Reading the interface between a minibinder and a MarR family regulator

The binder covered a mostly helical surface of a MarR family transcriptional regulator from Bacillota, where aromatic and aliphatic side chains lay among lysines and arginines. The starting design, an 86-residue minibinder, laid its first helix along this surface, with its second helix making further contacts. Nothing was measured in a laboratory: all structures and outcomes came from computation.

Target sequence: MEDKIRDYAEEIKSLFRSLLKNFRCQMLEQISDYGFTVPQLMLMQELYNYPEITLKELSERMGLAKSTVSGIVDRLEQQGAVTRLRDTGDRRTVKISLTSRMLEIKESMNMIKHNYLAGLLEGVDRAEIEKIIYGLKRLNSLMESKSKRLNNIDIEPK

Starting binder sequence: DDDDEEKEKRMFIILMMKYDLYKATLKAEASFDELDKVLDDDDDDDDEEKEAKADAALMEALRNLREVVLQALALQKVEKEAEEEQ

Each variant edited the binder and was compared with the working design, the best so far, which changed only where noted.

1. Phenylalanine 12 to leucine, methionine 16 to threonine and leucine 26 to glutamine made predicted binding far weaker. Binder Phe12 and Met16 had shared target Met102 and Ile105, while binder Leu26 had rested against target Arg24. Smaller or more polar replacements may have undone this packing, but no reliable pose emerged to show it.

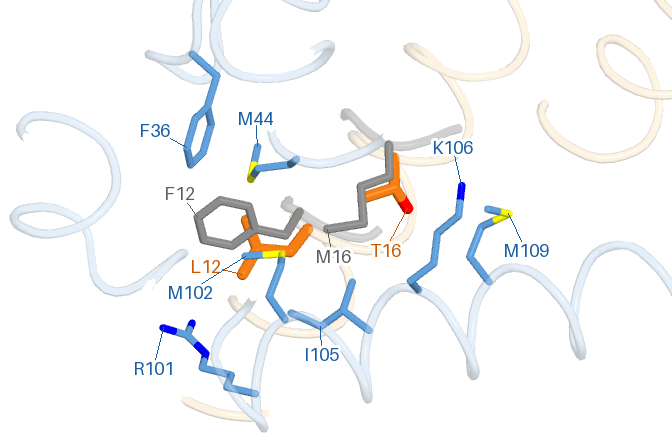
Phenylalanine 12 to leucine and methionine 16 to threonine near target Phe36, Met102 and Ile105, with old side chains gray, new ones orange and target residues blue. Here and below, any dashes link polar atoms that lie close in one sampled model; some don't hold up in repeat predictions, and the text doesn't count them.

2. With glutamate 5 to leucine, tyrosine 19 to proline and leucine 21 to proline, predicted affinity decreased sharply. Binder Glu5 had only grazed the target, but binder Tyr19 had covered target Leu41 and Met42, and binder Leu21 target Met27. The variant could not be placed with confidence. Proline lacks a backbone amide hydrogen, so the pair plausibly disrupted the first helix.

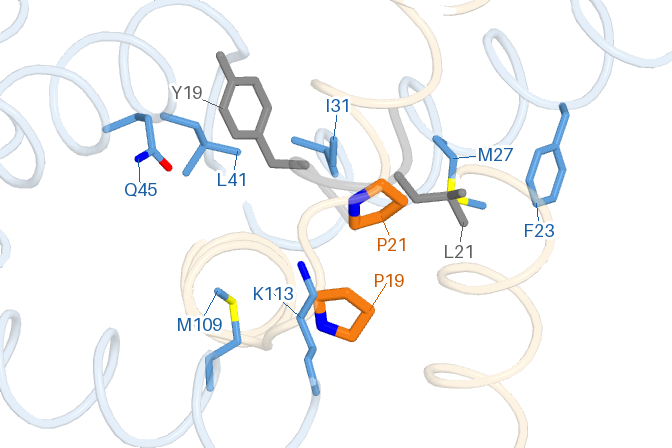
Tyrosine 19 to proline and leucine 21 to proline, overlaid on the earlier pose, near target Met27 and Leu41.

3. Glutamate 5 to histidine, isoleucine 13 to alanine and alanine 28 to leucine gave much weaker predicted binding. Binder Ile13 had nestled against target Met109 and Ile112, and binder Ala28 against target Leu20. The edits may have hollowed out one site and crowded the other, though the new pose was too uncertain to tell.

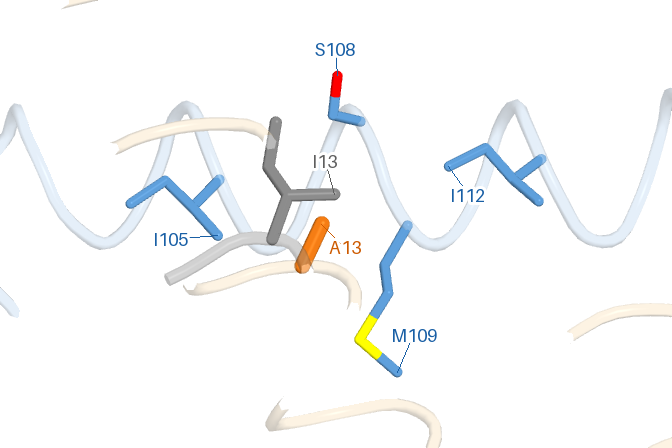
Isoleucine 13 to alanine beside target Met109 and Ile112.

4. Tyrosine 22 to phenylalanine left predicted affinity essentially unchanged. Either ring lay against target Arg24, Leu28 and Val38, suggesting that the tyrosine hydroxyl contributed little.

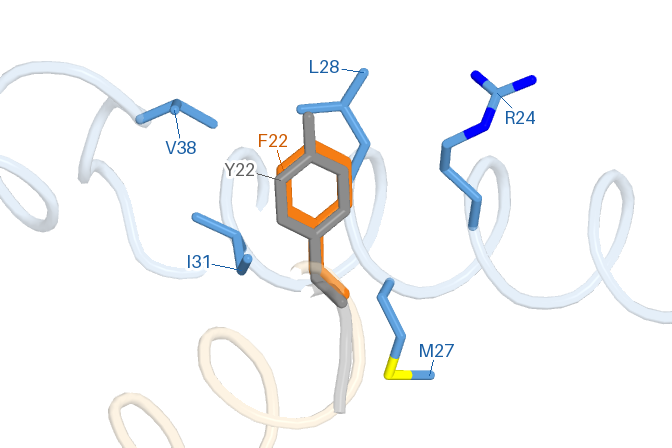
Tyrosine 22 to phenylalanine among target Arg24, Leu28 and Val38.

5. Predicted binding was weaker after tyrosine 22 to leucine, glutamine 71 to arginine and leucine 75 to methionine. Binder Leu22 exchanged target Val38 for Met27 and Ile31, and binder Met75 also settled against target Met27. Binder Arg71 brought a positive charge close to target Lys113, a possible source of repulsion. The pose also shifted, and no single edit could be blamed.

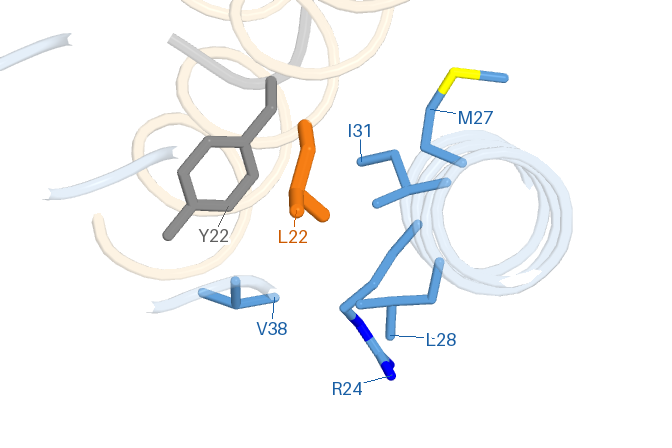
Tyrosine 22 to leucine near target Met27, Leu28 and Ile31.

6. Leucine 39 to glutamate increased predicted affinity and was carried into the working design. The leucine had merely brushed target Lys13, whereas the glutamate formed a salt bridge with it. That pairing apparently outweighed the nearby negative charge of target Glu10.

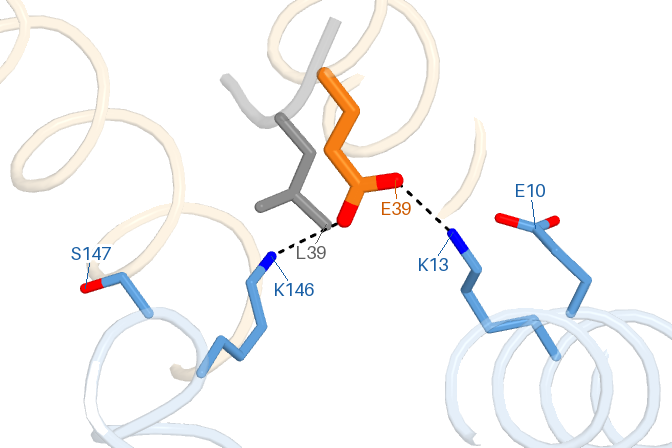
Leucine 39 to glutamate beside target Lys13 and Glu10.

7. Glutamate 8 to lysine, isoleucine 13 to valine and isoleucine 14 to threonine weakened predicted binding greatly. The charge reversal removed the salt bridge to target Arg101, and the shorter binder Val13 held no stable contact. Binder position 14 stayed peripheral. As the pose moved, binder Phe12 left target Phe36, so the disturbance spread beyond the edited sites.

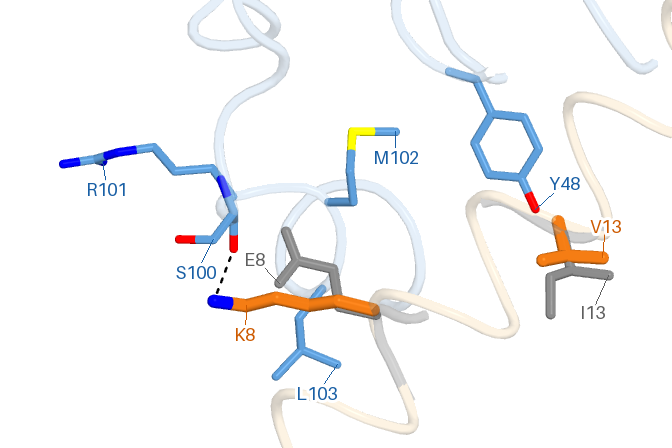
Glutamate 8 to lysine and isoleucine 13 to valine near target Arg101 and Met102, with the old binder overlaid on the new pose.

8. Phenylalanine 12 to valine decreased predicted affinity. Valine still touched target Met102 and Ile105 but no longer reached target Phe36, and binder Met16 lost target Ile105. Made alone, this edit suggested that the pocket needed a larger side chain.

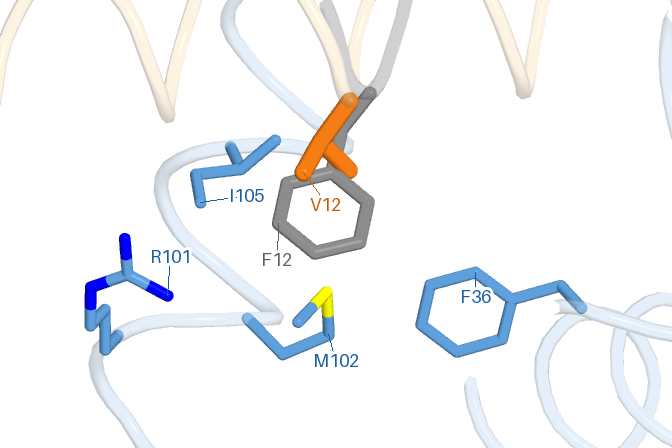
Phenylalanine 12 to valine among target Phe36, Met102 and Ile105.

9. Alanine 54 to tryptophan made no appreciable difference to predicted binding. Neither residue kept steady contact with the target, so the added bulk seemingly had nothing to grip.

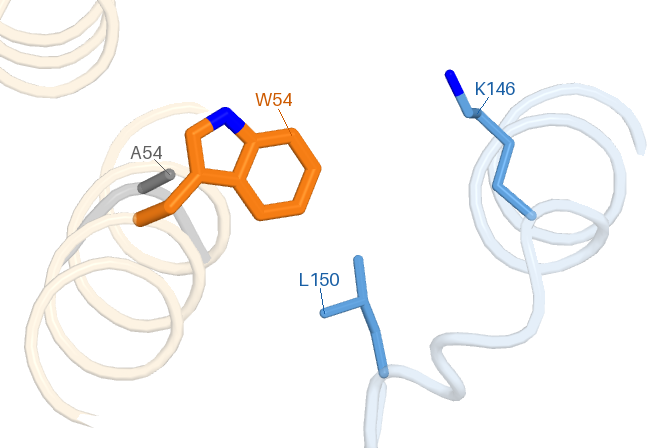
Alanine 54 to tryptophan, shown with target Lys146 and Leu150.

10. Aspartate 20 to glycine, glutamate 29 to glutamine and aspartate 33 to glutamate brought a large decrease in predicted affinity. The original acids had paired with target Lys106 and Lys113, Arg24, and Arg17, respectively. No dependable pose remained. Lost negative charge was a likely contributor, as was glycine's tendency to loosen a helix.

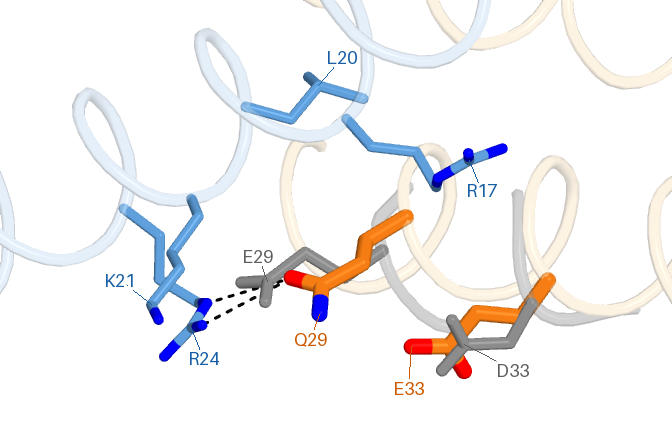
Glutamate 29 to glutamine and aspartate 33 to glutamate near target Arg17 and Arg24.

11. After tyrosine 22 to leucine, threonine 25 to alanine and leucine 26 to lysine, predicted binding was about the same. All three positions still touched target Arg24. Binder Leu22 traded target Val38 for Met27, and binder Ala25 lost target Phe23. This patch seemed tolerant, although gains and losses could have cancelled.

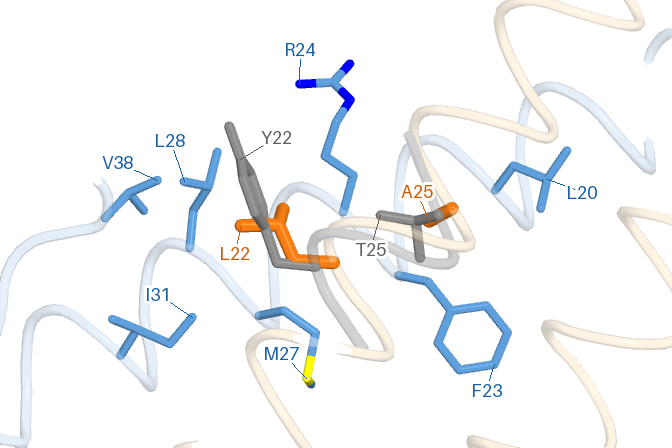
Tyrosine 22 to leucine and threonine 25 to alanine near target Phe23, Arg24 and Met27.

12. Leucine 75 to arginine weakened predicted binding. In the working design the leucine had packed against target Met27, but arginine only skimmed that residue and target Phe23. A charged side chain probably suited this nonpolar patch poorly.

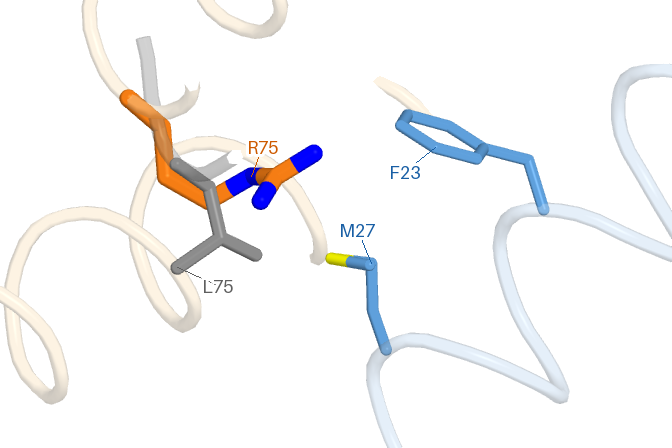
Leucine 75 to arginine beside target Phe23 and Met27.

13. Predicted affinity held roughly steady with lysine 77 to leucine. Both side chains leaned on target Tyr116, suggesting that lysine's hydrocarbon stem had already supplied the useful contact. Binder Ala74 gained target Leu117 without evident benefit.

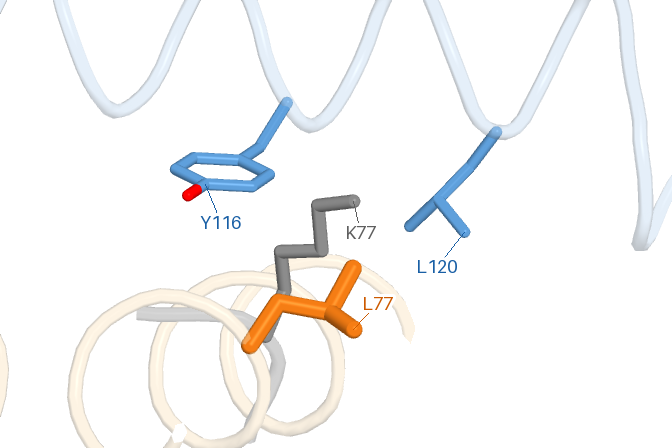
Lysine 77 to leucine next to target Tyr116 and Leu120.

14. Glutamate 8 to aspartate, lysine 9 to tyrosine and aspartate 33 to glutamate made predicted binding much weaker. Both acids kept their charge yet lost their salt bridges, to target Arg101 and Arg17 respectively, hinting that side-chain length mattered. Binder Tyr9 kept target Ile105 and added Arg101, but binder Phe12 and Met16 both parted from target Ile105, offering another explanation.

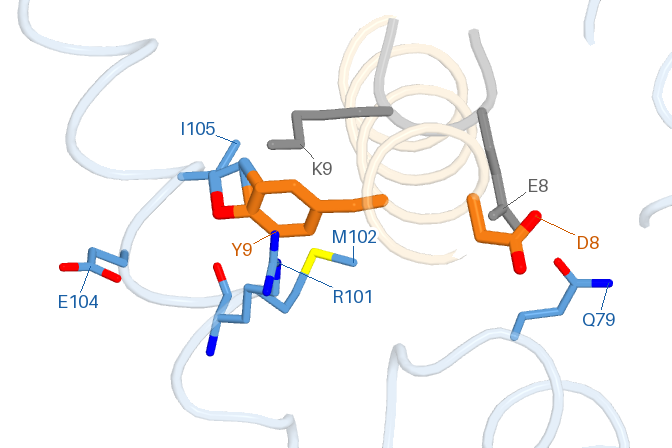
Lysine 9 to tyrosine and glutamate 8 to aspartate near target Arg101 and Ile105.

15. Phenylalanine 12 to tryptophan, leucine 21 to valine and alanine 74 to leucine strengthened predicted binding, and all three entered the working design. The larger ring retained target Phe36, Met102 and Ile105 while reaching Met44, Gln79 and Ala81. Binder Val21 kept target Met27, and binder Leu74 added target Lys113 to its contact with target Tyr116. Fuller occupation of the pocket would fit the earlier result with valine 12, but tryptophan was not tested alone.

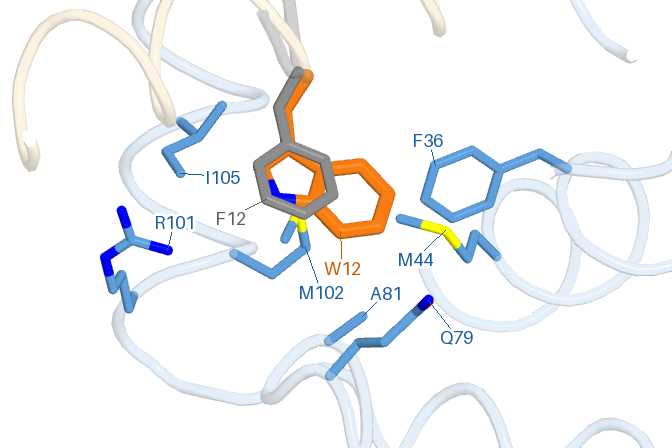
Phenylalanine 12 to tryptophan among target Phe36, Met44, Ala81 and Met102.

16. Lysine 9 to arginine, tyrosine 19 to leucine and leucine 65 to methionine left predicted affinity much as before. Each replacement kept its target partners: Ile105 for binder Arg9, Leu41 and Met42 for binder Leu19, and Phe16 and Leu20 for binder Met65, which also reached target Leu19. An aromatic ring therefore seemed dispensable at binder position 19.

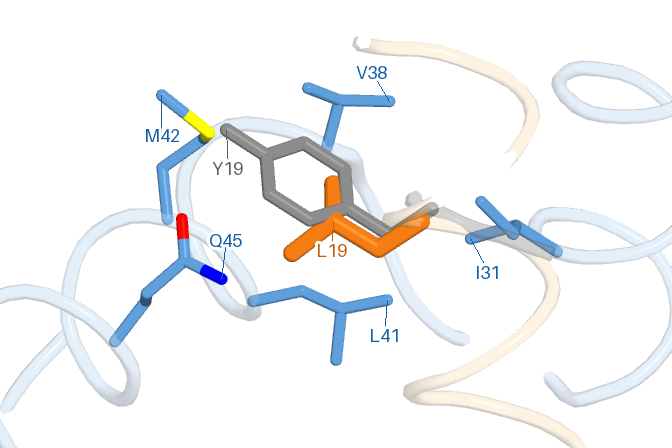
Tyrosine 19 to leucine beside target Leu41 and Met42.

17. Predicted affinity increased with tyrosine 22 to leucine, leucine 65 to valine and valine 69 to leucine, and the working design took all three. Binder Leu22 kept target Arg24 and Val38 and added Met27 and Leu28. Binder Val65 gave up target Leu20 but held Phe16, while binder Leu69 reached target Phe23, where valine had made no lasting contact. Binder Gln71 also gained a hydrogen bond to target Lys113. Because Leu22 had appeared in weaker and neutral variants too, the gain may have depended on repacking the second helix.

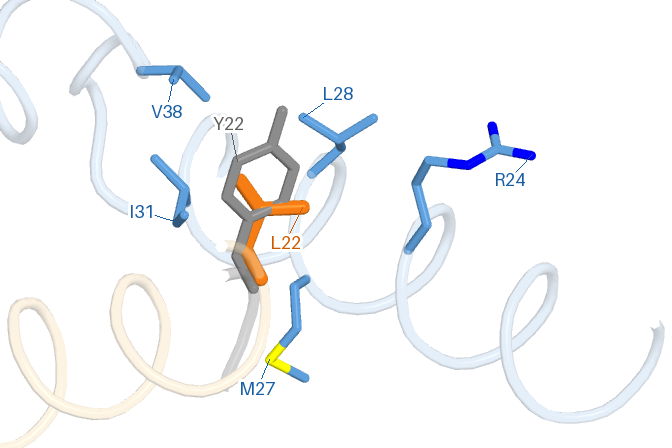
Tyrosine 22 to leucine among target Arg24, Met27, Leu28 and Val38.

18. Lysine 9 to leucine, leucine 35 to tyrosine and alanine 72 to tryptophan gave weaker predicted binding. Binder Leu9 and Trp72 kept their respective target partners, Ile105 and Phe23. Binder Tyr35 now pressed against target Lys13, whose salt bridge switched from binder Glu39 to Asp36, and binder Met16 lost target Ile105. These rearrangements did not clearly explain the decrease.

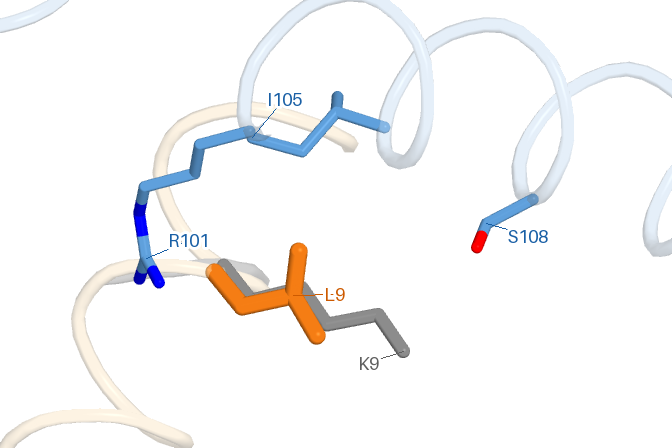
Lysine 9 to leucine near target Arg101, Ile105 and Ser108.

The best design overall was variant 17, which included the edits from variants 6 and 15. It had a confidently modelled interface and far stronger predicted binding than the start.

Final binder sequence: DDDDEEKEKRMWIILMMKYDVLKATLKAEASFDELDKVEDDDDDDDDEEKEAKADAALMEALRNVREVLLQALLLQKVEKEAEEEQ

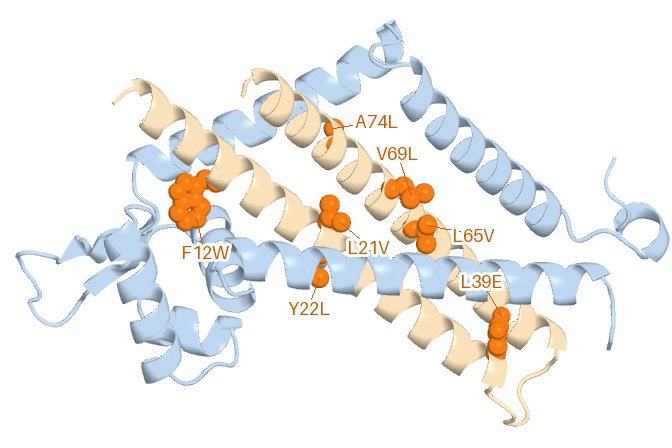
The whole final complex, with the target pale blue, the binder pale orange and side chains that differ from the start as orange spheres.

The predictions favored an unbroken first helix with a large aromatic residue at binder position 12, in the pocket around target Phe36, Met102 and Ile105. Binder Ile13, Leu15 and Met16 supplied the surrounding nonpolar packing, while positions 19 and 22 accepted either rings or leucine. On the second helix, the favored design placed leucines at 69, 74 and 75 against target Phe23, Tyr116 and Met27, respectively.

The predictions also favored acids facing the target's basic residues: binder Glu8 with target Arg101, Asp20 with Lys113, Glu29 with Arg24, Asp33 with Arg17, and Glu39 with Lys13. Only the last was tested by a single edit. Single edits argued against valine at binder position 12 and arginine at 75. Combined edits argued, less decisively, for avoiding prolines or glycine in the first helix, a smaller residue at 13, positive charge facing target Lys113, and changes to the charge or length of the paired acids.